Designing a minibinder against a PfkB carbohydrate kinase domain protein

The target is a carbohydrate kinase PfkB domain-containing protein from Mycobacteriales: MDILAAGDPGLLQWIADVLPHTDYLLPNDEQVLGLTGAADVLTGARCLLAAGAGCVAVTQGSKGAVVVSDAESVEVPAFAIDVVDTTGCGDAFSAGFILGRALGRDLREAARLGCATAAHVASGIGTDAGAYDFDVIEAFASGDHSATA

The starting binder has 67 residues: MKIKLYAILRVKLFKNDKIILFDLFVLDPKKEEKALKKLLSIKKKFEKEPGNKMEIFLKDEFIEIEN

Predicted complex (target, then binder):
């Protein structure tokens, strides 16, 4: 299968040789499309996976995240929040997702932690130093923050 | 308690007026070294074309876990 030749050549042809040496690739939707030239996010993510990335998790802002690996594809919805500032949300997702994986959580729960971290940053509630307090973030995700039924 | 989670290899690709950013996450130091060597080789080839530039940033990430 020659997915890399199916559409716009994109920039993947330049970086493909490094992908087999990576464990995770965590692009946003625009980056997936820009790297692969694919028509949609899932197709692009699968191209990156086929080129050798160990796992691809794509953030899609208010649509949440999509994670693909050889074994599965999962989708996780975004947390409902009042957005204050999205600066650093990609880095926040990555920190939460990778921590979840390091703690032994499956892809869905790791992606959920990533989305919670990003939502916490976007809501303006968290720390300003770029340090993540994951006890606070998990309380936020569990609904402690959302005092309603 | 601090544990090392991974290395980030952040790459910025400039092609004329377009900039694409992406992060590569590598858990194993041997994979990190191989990935960096590959990126440097790619950078040399990529930058031969006018309007192309590649910037590579490496950072080891740690996280503090409270007992």
């Amino acid at each position: 299968m020659d997915i890399l030749a199916a559409g716009d050549p994109g920039l993947l042809q330049w970086i493909a040789d490094v992908l087999p040496h990576t464990d995770y690739l965590l692009p946003n939707d625009e980056q997936v499309l820009g790297l692969t030239g694919a028509a949609d996010v899932l197709t692009g993510a699968r191209c990156l996976l086929a080129a050798g990335a160990g796992c691809v998790a794509v953030t899609q802002g208010s649509k949440g995240a999509v994670v693909v690996s050889d074994a599965e594809s999962v989708e996780v919805p975004a947390f409902a929040i009042d957005v204050v500032d999205t600066t650093g949300c990609g880095d926040a997702f990555s920190a939460g997702f990778i921590l979840g994986r390091a703690l032994g959580r499956d892809l869905r729960e790791a992606a959920r932690l990533g989305c919670a971290t990003a939502a916490h940053v976007a809501s303006g509630i968290g720390t300003d130093a770029g340090a993540y307090d994951f006890d606070v973030i998990e309380a936020f995700a569990s609904g402690d923050h959302s005092a309603t039924a | 308690m601090k544990i090392k989670l991974y290395a980030i290899l952040r790459v910025k690709l400039f092609k004329n007026d377009k900039i694409i950013l992406f992060d590569l996450f590598v858990l194993d130091p041997k994979k990190e070294e191989k990935a960096l060597k590959k990126l440097l080789s790619i950078k040399k080839k990529f930058e031969k074309e006018p309007g192309n530039k590649m910037e590579i940033f490496l950072k080891d990430e740690f996280i503090e876990i409270e007992n």

The target's site centers on a short strand, Asp23 to Leu26. On one side lies a largely hydrophobic helical surface with Leu11, Trp14, Ile15 and Val18; on the other, a helix carrying Asp91, Ser94 and Ile98. The binder presents three strands and a helix.

Every structure here, and every gain, loss or lack of change, is estimated by computation rather than measured. Each round makes replacements in the incumbent, the best binder so far.

Round 1. The replacements are Arg10→Glu, Lys31→Arg, Lys45→Arg and Phe46→Tyr. Arg10 and Lys31 form salt bridges with target Asp91 and Asp23, respectively; Phe46 rests on target Trp14, which Lys45 grazes. The set is computed to be unfavorable. No reliable pose emerges. Glutamate may repel Asp91, but the four effects cannot be separated.

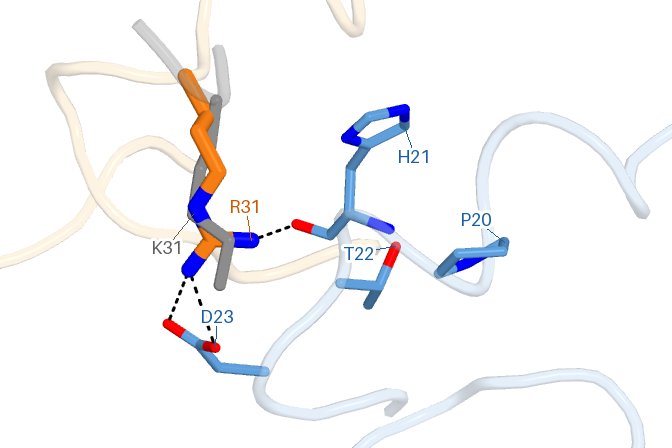
Lys31→Arg near target His21 and Asp23, with the old side chain gray, the new orange and target residues blue. The close-ups each come from a single predicted structure, whose polar contacts are dashed; the discussion ignores those that don't recur across predictions.

Round 2. Glu64→Lys alters a third-strand residue with no lasting target contact. This is computed to be favorable, and Lys64 is carried forward. The pose shifts, and Lys64 meets target Ala131 and hydrogen-bonds to target Tyr132, backbone to backbone. Binder Asp23 also leaves the like-charged target Asp91. Since backbone bonding does not require lysine, the benefit may come from charge or repositioning.

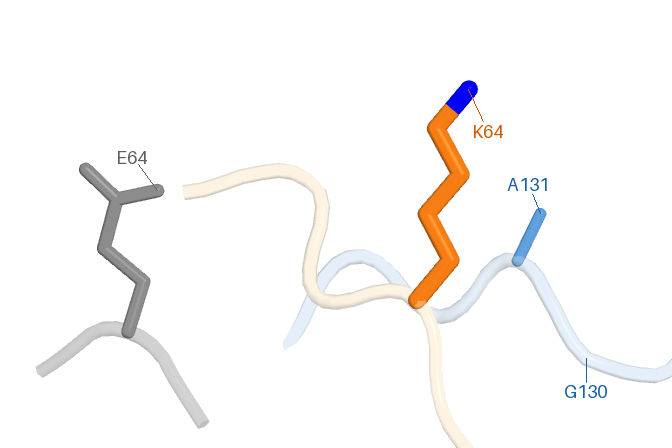
Glu64→Lys near target Gly130 and Ala131, with the old binder laid onto the new pose.

Round 3. Tyr6→Phe, Lys15→Arg, Ala35→Gly and Phe46→Arg come together. Tyr6 lies against target Tyr24, Arg101 and Ala102, and Phe46 against target Trp14. Ala35 skims target Val18 and His21, while Lys15 has no steady partner. The computed effect is strongly unfavorable. The binder finds no dependable placement, perhaps partly because a charge replaces the ring beside Trp14.

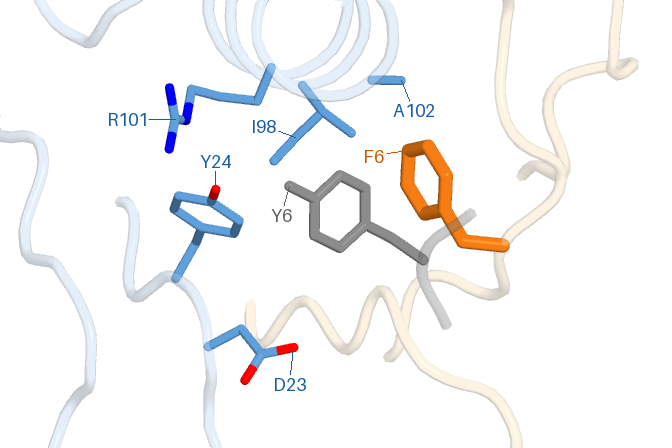
Tyr6→Phe with target Tyr24, Arg101 and Ala102.

Round 4. Next come Leu13→Met, Leu24→Tyr, Ala35→Gly and Asn52→Arg. Leu13 contacts target Trp14 and Leu24 target Leu26; Ala35 skims target Val18 and His21, and Asn52 is unengaged. The combination is computed to be strongly favorable, and all four enter the incumbent.

In a shifted pose, binder Tyr24 pairs with the backbone of target Leu26, fits against Leu26, Gly90, Asp91 and Ser94, and hydrogen-bonds to Asp91's side chain and backbone. Met13 adds target Leu11, while Gly35 and Arg52 make only glancing contact. A ring with a polar tip plausibly suits this partly polar pocket, though tyrosine's share is not isolated.

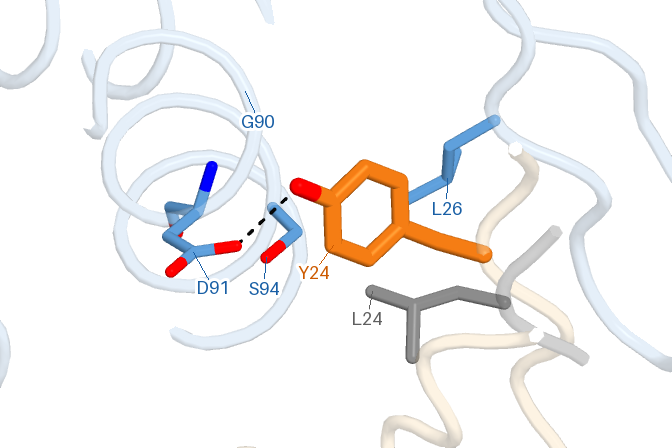
Leu24→Tyr among target Leu26, Gly90, Asp91 and Ser94.

Round 5. Arg10→Tyr, Leu39→Val and Phe46→Ile change residues that contact target Asp91, Val18 and Trp14, respectively. Together they are computed to be very unfavorable. No convincing complex forms. Losing a salt bridge while shrinking two hydrophobic side chains could explain this.

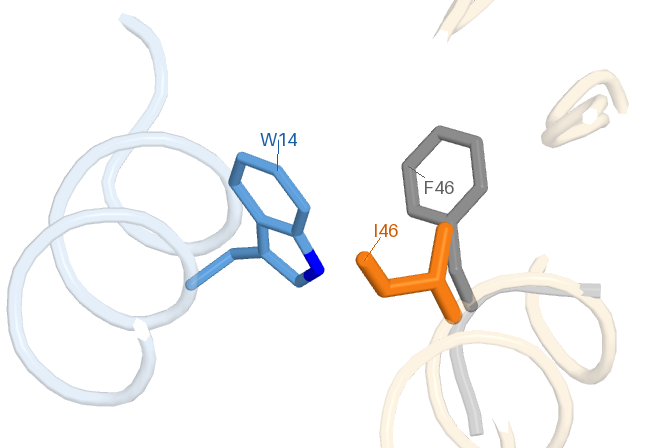
Phe46→Ile beside target Trp14.

Round 6. Ile20→Leu changes a second-strand residue resting on target Leu11. The swap is computed to be strongly unfavorable. Leu20 meets target Ile3 instead, and binder Ile8 and Lys59 lose target Ser94 and Asp91, although contacts near target Ala102 return. Isoleucine's branching next to the backbone may help position the strand.

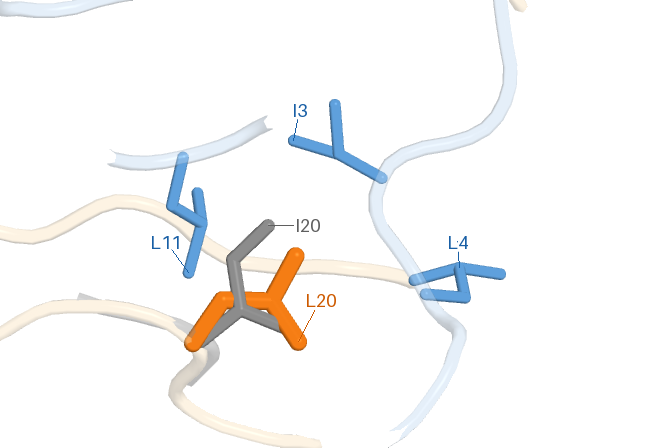
Ile20→Leu near target Ile3, Leu4 and Leu11.

Round 7. This round makes Leu27→Phe, Asp28→Ser and Lys45→Arg. Leu27 brushes target His21, Thr22 and Asp23, Asp28 brushes that same aspartate, and Lys45 lies on target Trp14. The trio is computed to be favorable and is kept.

Phe27 settles against target Val18, His21 and Thr22. Ser28 hydrogen-bonds to target Asp23, and Arg45 adds a salt bridge to target Asp17 while retaining Trp14. Fuller packing and better charge matching probably help, in unknown proportions.

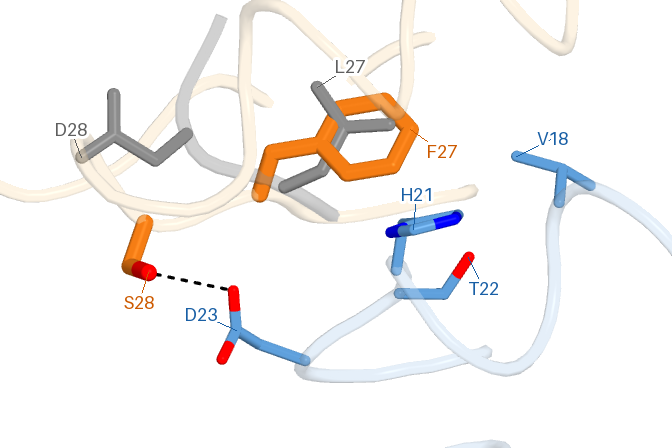
Leu27→Phe and Asp28→Ser with target Val18, His21, Thr22 and Asp23.

Round 8. Lys31→Arg is tried alone, where lysine touches target His21 and forms a salt bridge with target Asp23. The result is computed to be unfavorable. Arginine keeps both interactions, while binder Phe62 loses target Ile98. The local contacts do not explain the decline.

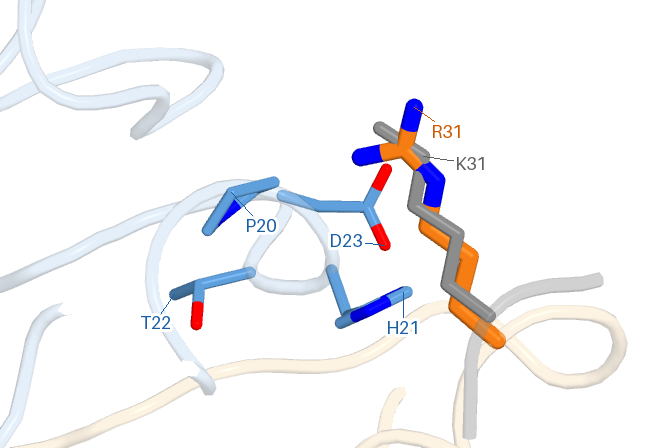
Lys31→Arg beside target His21 and Asp23.

Round 9. The replacements are Leu5→Phe, Arg10→Trp, Met13→Arg and Arg45→Leu. On the target, Leu5 contacts Ala102, Arg10 Asp91, Met13 Leu11 and Trp14, and Arg45 Trp14 and Asp17. The computed outcome is heavily unfavorable. No trustworthy pose remains, possibly because two salt bridges are forfeited and a charge faces a hydrophobic patch.

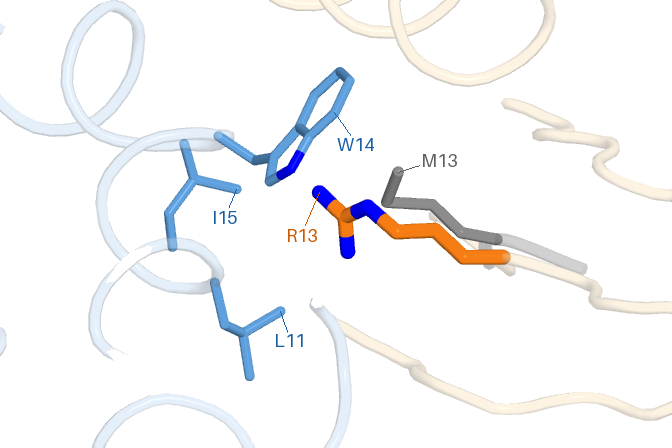
Met13→Arg near target Leu11, Trp14 and Ile15.

Round 10. Ile8→Val, Met13→Arg, Lys31→Thr and Ile42→Met are combined. The original residues meet target Ser94 and Ile98, Leu11 and Trp14, His21 and Asp23, and Trp14 and Val18, respectively. This is computed to be strongly unfavorable. Val8 and Arg13 hold no steady contact, Thr31 trades the salt bridge for hydrogen bonds, and Met42 exchanges target Val18 for Ile15. Thinner hydrophobic coverage is a likely contributor.

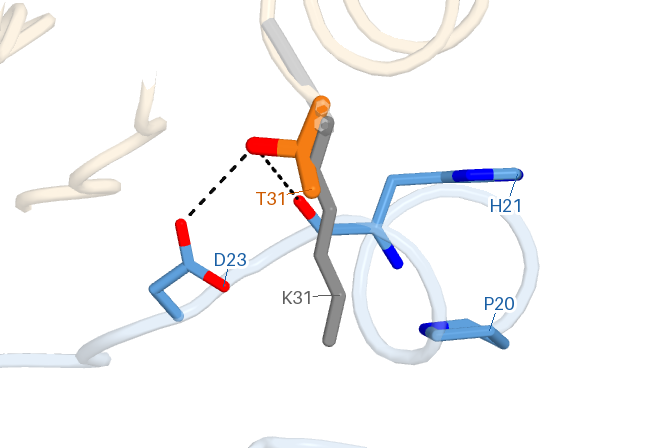
Lys31→Thr with target Pro20, His21 and Asp23.

Round 11. Here Arg10→Lys accompanies Leu21→Ala and Phe22→Met. Arg10 pairs with target Asp91, Leu21 covers target Leu11 and Ile15, and Phe22's backbone hydrogen-bonds to target Gln31. The changes are computed to be unfavorable. Lys10 preserves the salt bridge, but Ala21 and Met22 only graze the target, suggesting that the cost lies in the second strand.

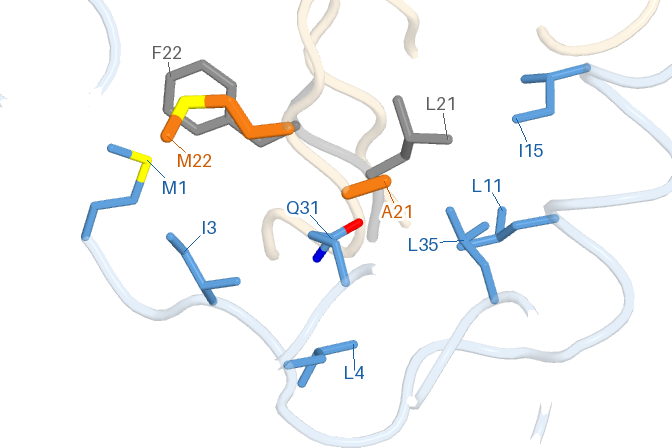
Leu21→Ala and Phe22→Met near target Leu11, Ile15 and Gln31.

Round 12. Ile20→Tyr, Lys38→Tyr and Ile42→Trp introduce three aromatics. Ile20 contacts target Leu11, Lys38 target Asp17, Val18 and His21, and Ile42 target Trp14 and Val18. The set is computed to be very unfavorable. Tyr38 keeps its partners, but Tyr20 merely brushes target Asp2 and Trp42 loses Val18. As in round 6, leaving Leu11 may be costly.

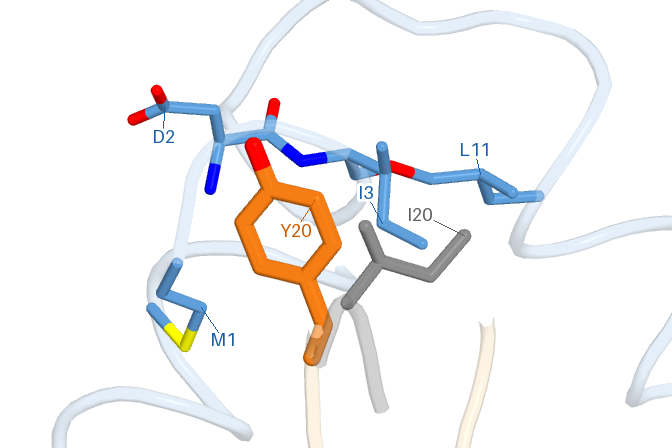
Ile20→Tyr near target Asp2, Ile3 and Leu11.

Round 13. The round tests Tyr24→Trp, Ser28→Ala, Lys38→Arg and Lys59→Met. Binder Tyr24 and Lys59 hydrogen-bond to target Asp91 and Ser28 to target Asp23, while Lys38 spans target Asp17, Val18 and His21. The computed effect is strongly unfavorable.

Trp24 still bonds to Asp91's side chain but not its backbone, and loses the pairing with target Leu26. Ala28 keeps only its backbone hydrogen bond, Arg38 bonds to His21 but leaves Asp17, and Met59 disengages. A depleted polar network probably contributes.

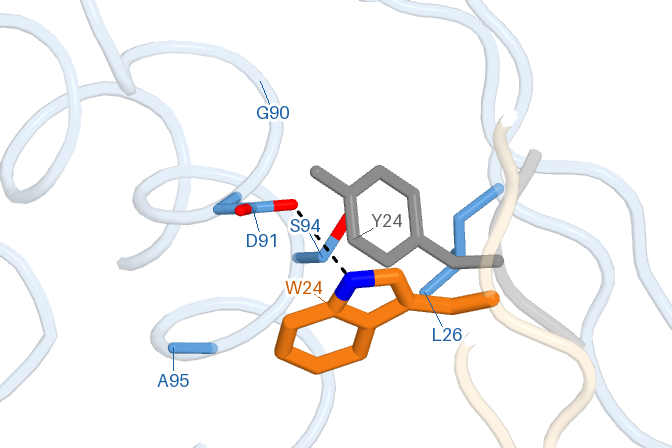
Tyr24→Trp among target Leu26, Asp91, Ser94 and Ala95.

Round 14. Phe25→Trp joins Arg45→Tyr and Phe46→Leu. Phe25 nestles among target Ile15, Val18, Thr22 and Leu25; the other two flank target Trp14, with Arg45 also reaching target Asp17. These are computed to be highly unfavorable. The pose becomes uncertain. Tryptophan may overfill the pocket, although the changes around Trp14 could equally be responsible.

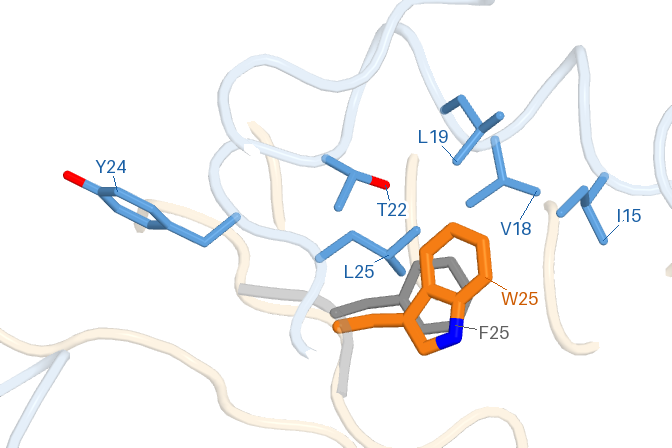
Phe25→Trp with target Ile15, Val18, Thr22 and Leu25.

Round 15. Phe27→Met, Arg52→Ile and Phe62→Leu are made together. Phe27 covers target Val18, His21 and Thr22, Arg52 grazes target Trp14, and Phe62 lies on target Ala95, Ile98 and Leu99. The outcome is computed to be unfavorable. Met27 and Leu62 touch only lightly and Ile52 has no stable partner, suggesting that broad rings fill these surfaces better.

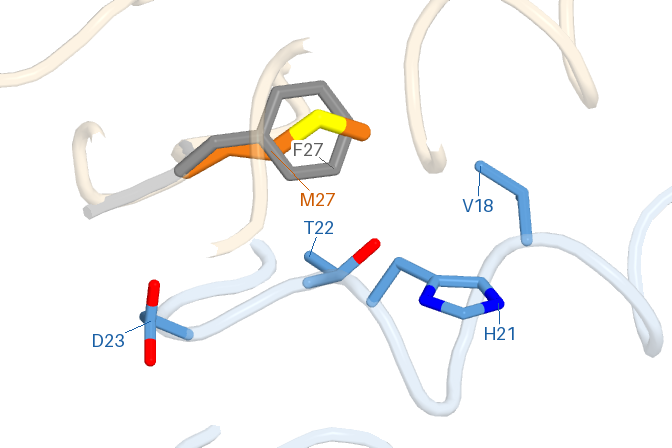
Phe27→Met near target Val18, His21 and Thr22.

Round 16. Glu66→Asn alters a residue without steady target contact. It is computed to be unfavorable. Asn66 is likewise unengaged, but binder Phe62 loses target Ala95, Ile98 and Leu99. The effect seems indirect, and its cause is unclear.

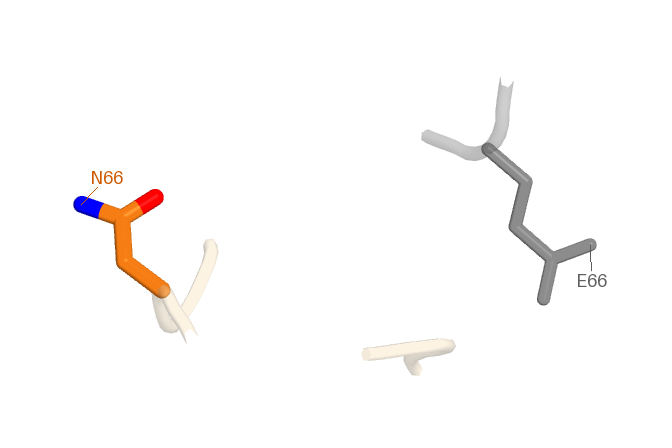
Glu66→Asn, with the old binder laid onto the new pose and no target residue near enough to draw.

The best design overall is the incumbent from round 7, computed to be far more favorable than the start, with a confidently predicted interface: MKIKLYAILRVKMFKNDKIILFDYFVFSPKKEEKGLKKLLSIKKRFEKEPGRKMEIFLKDEFIKIEN

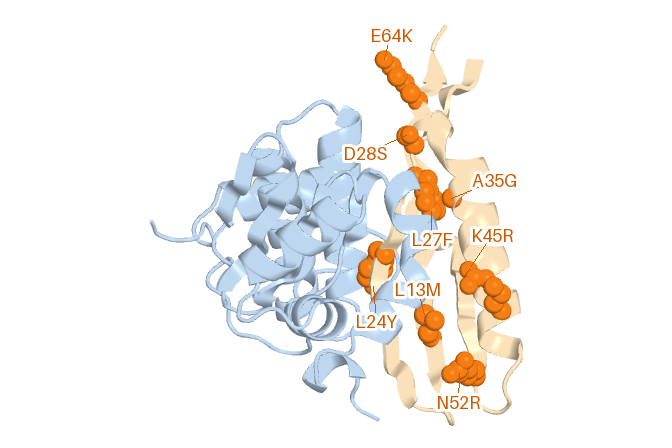
The final complex, with the target pale blue, the binder pale orange and side chains that differ from the start as orange spheres.

The predictions favor a binder whose second strand pairs with target Asp23 to Leu26 through Tyr24 and Val26. Toward the target's Leu11, Trp14, Ile15 and Val18, they favor well-fitted hydrophobic side chains: Met13, Ile20, Leu21, Phe25, Phe27, Ile42 and Phe46. On the other side, binder Tyr6, Ile8 and Phe62 cover target Ile98 and its neighbors.

The target's acids are best met with positive charges or hydrogen-bond donors: binder Arg10, Tyr24 and Lys59 for Asp91, Ser28 and Lys31 for Asp23, and Arg45 for Asp17. Many of these preferences rest on grouped replacements and remain tentative.

The predictions argue against acids facing these aspartates, arginine at binder positions 13 or 46, and shrinking or overfilling the hydrophobic contacts. Nor is a mild-looking change necessarily safe: Ile20→Leu, Lys31→Arg and Glu66→Asn are each computed to be unfavorable alone.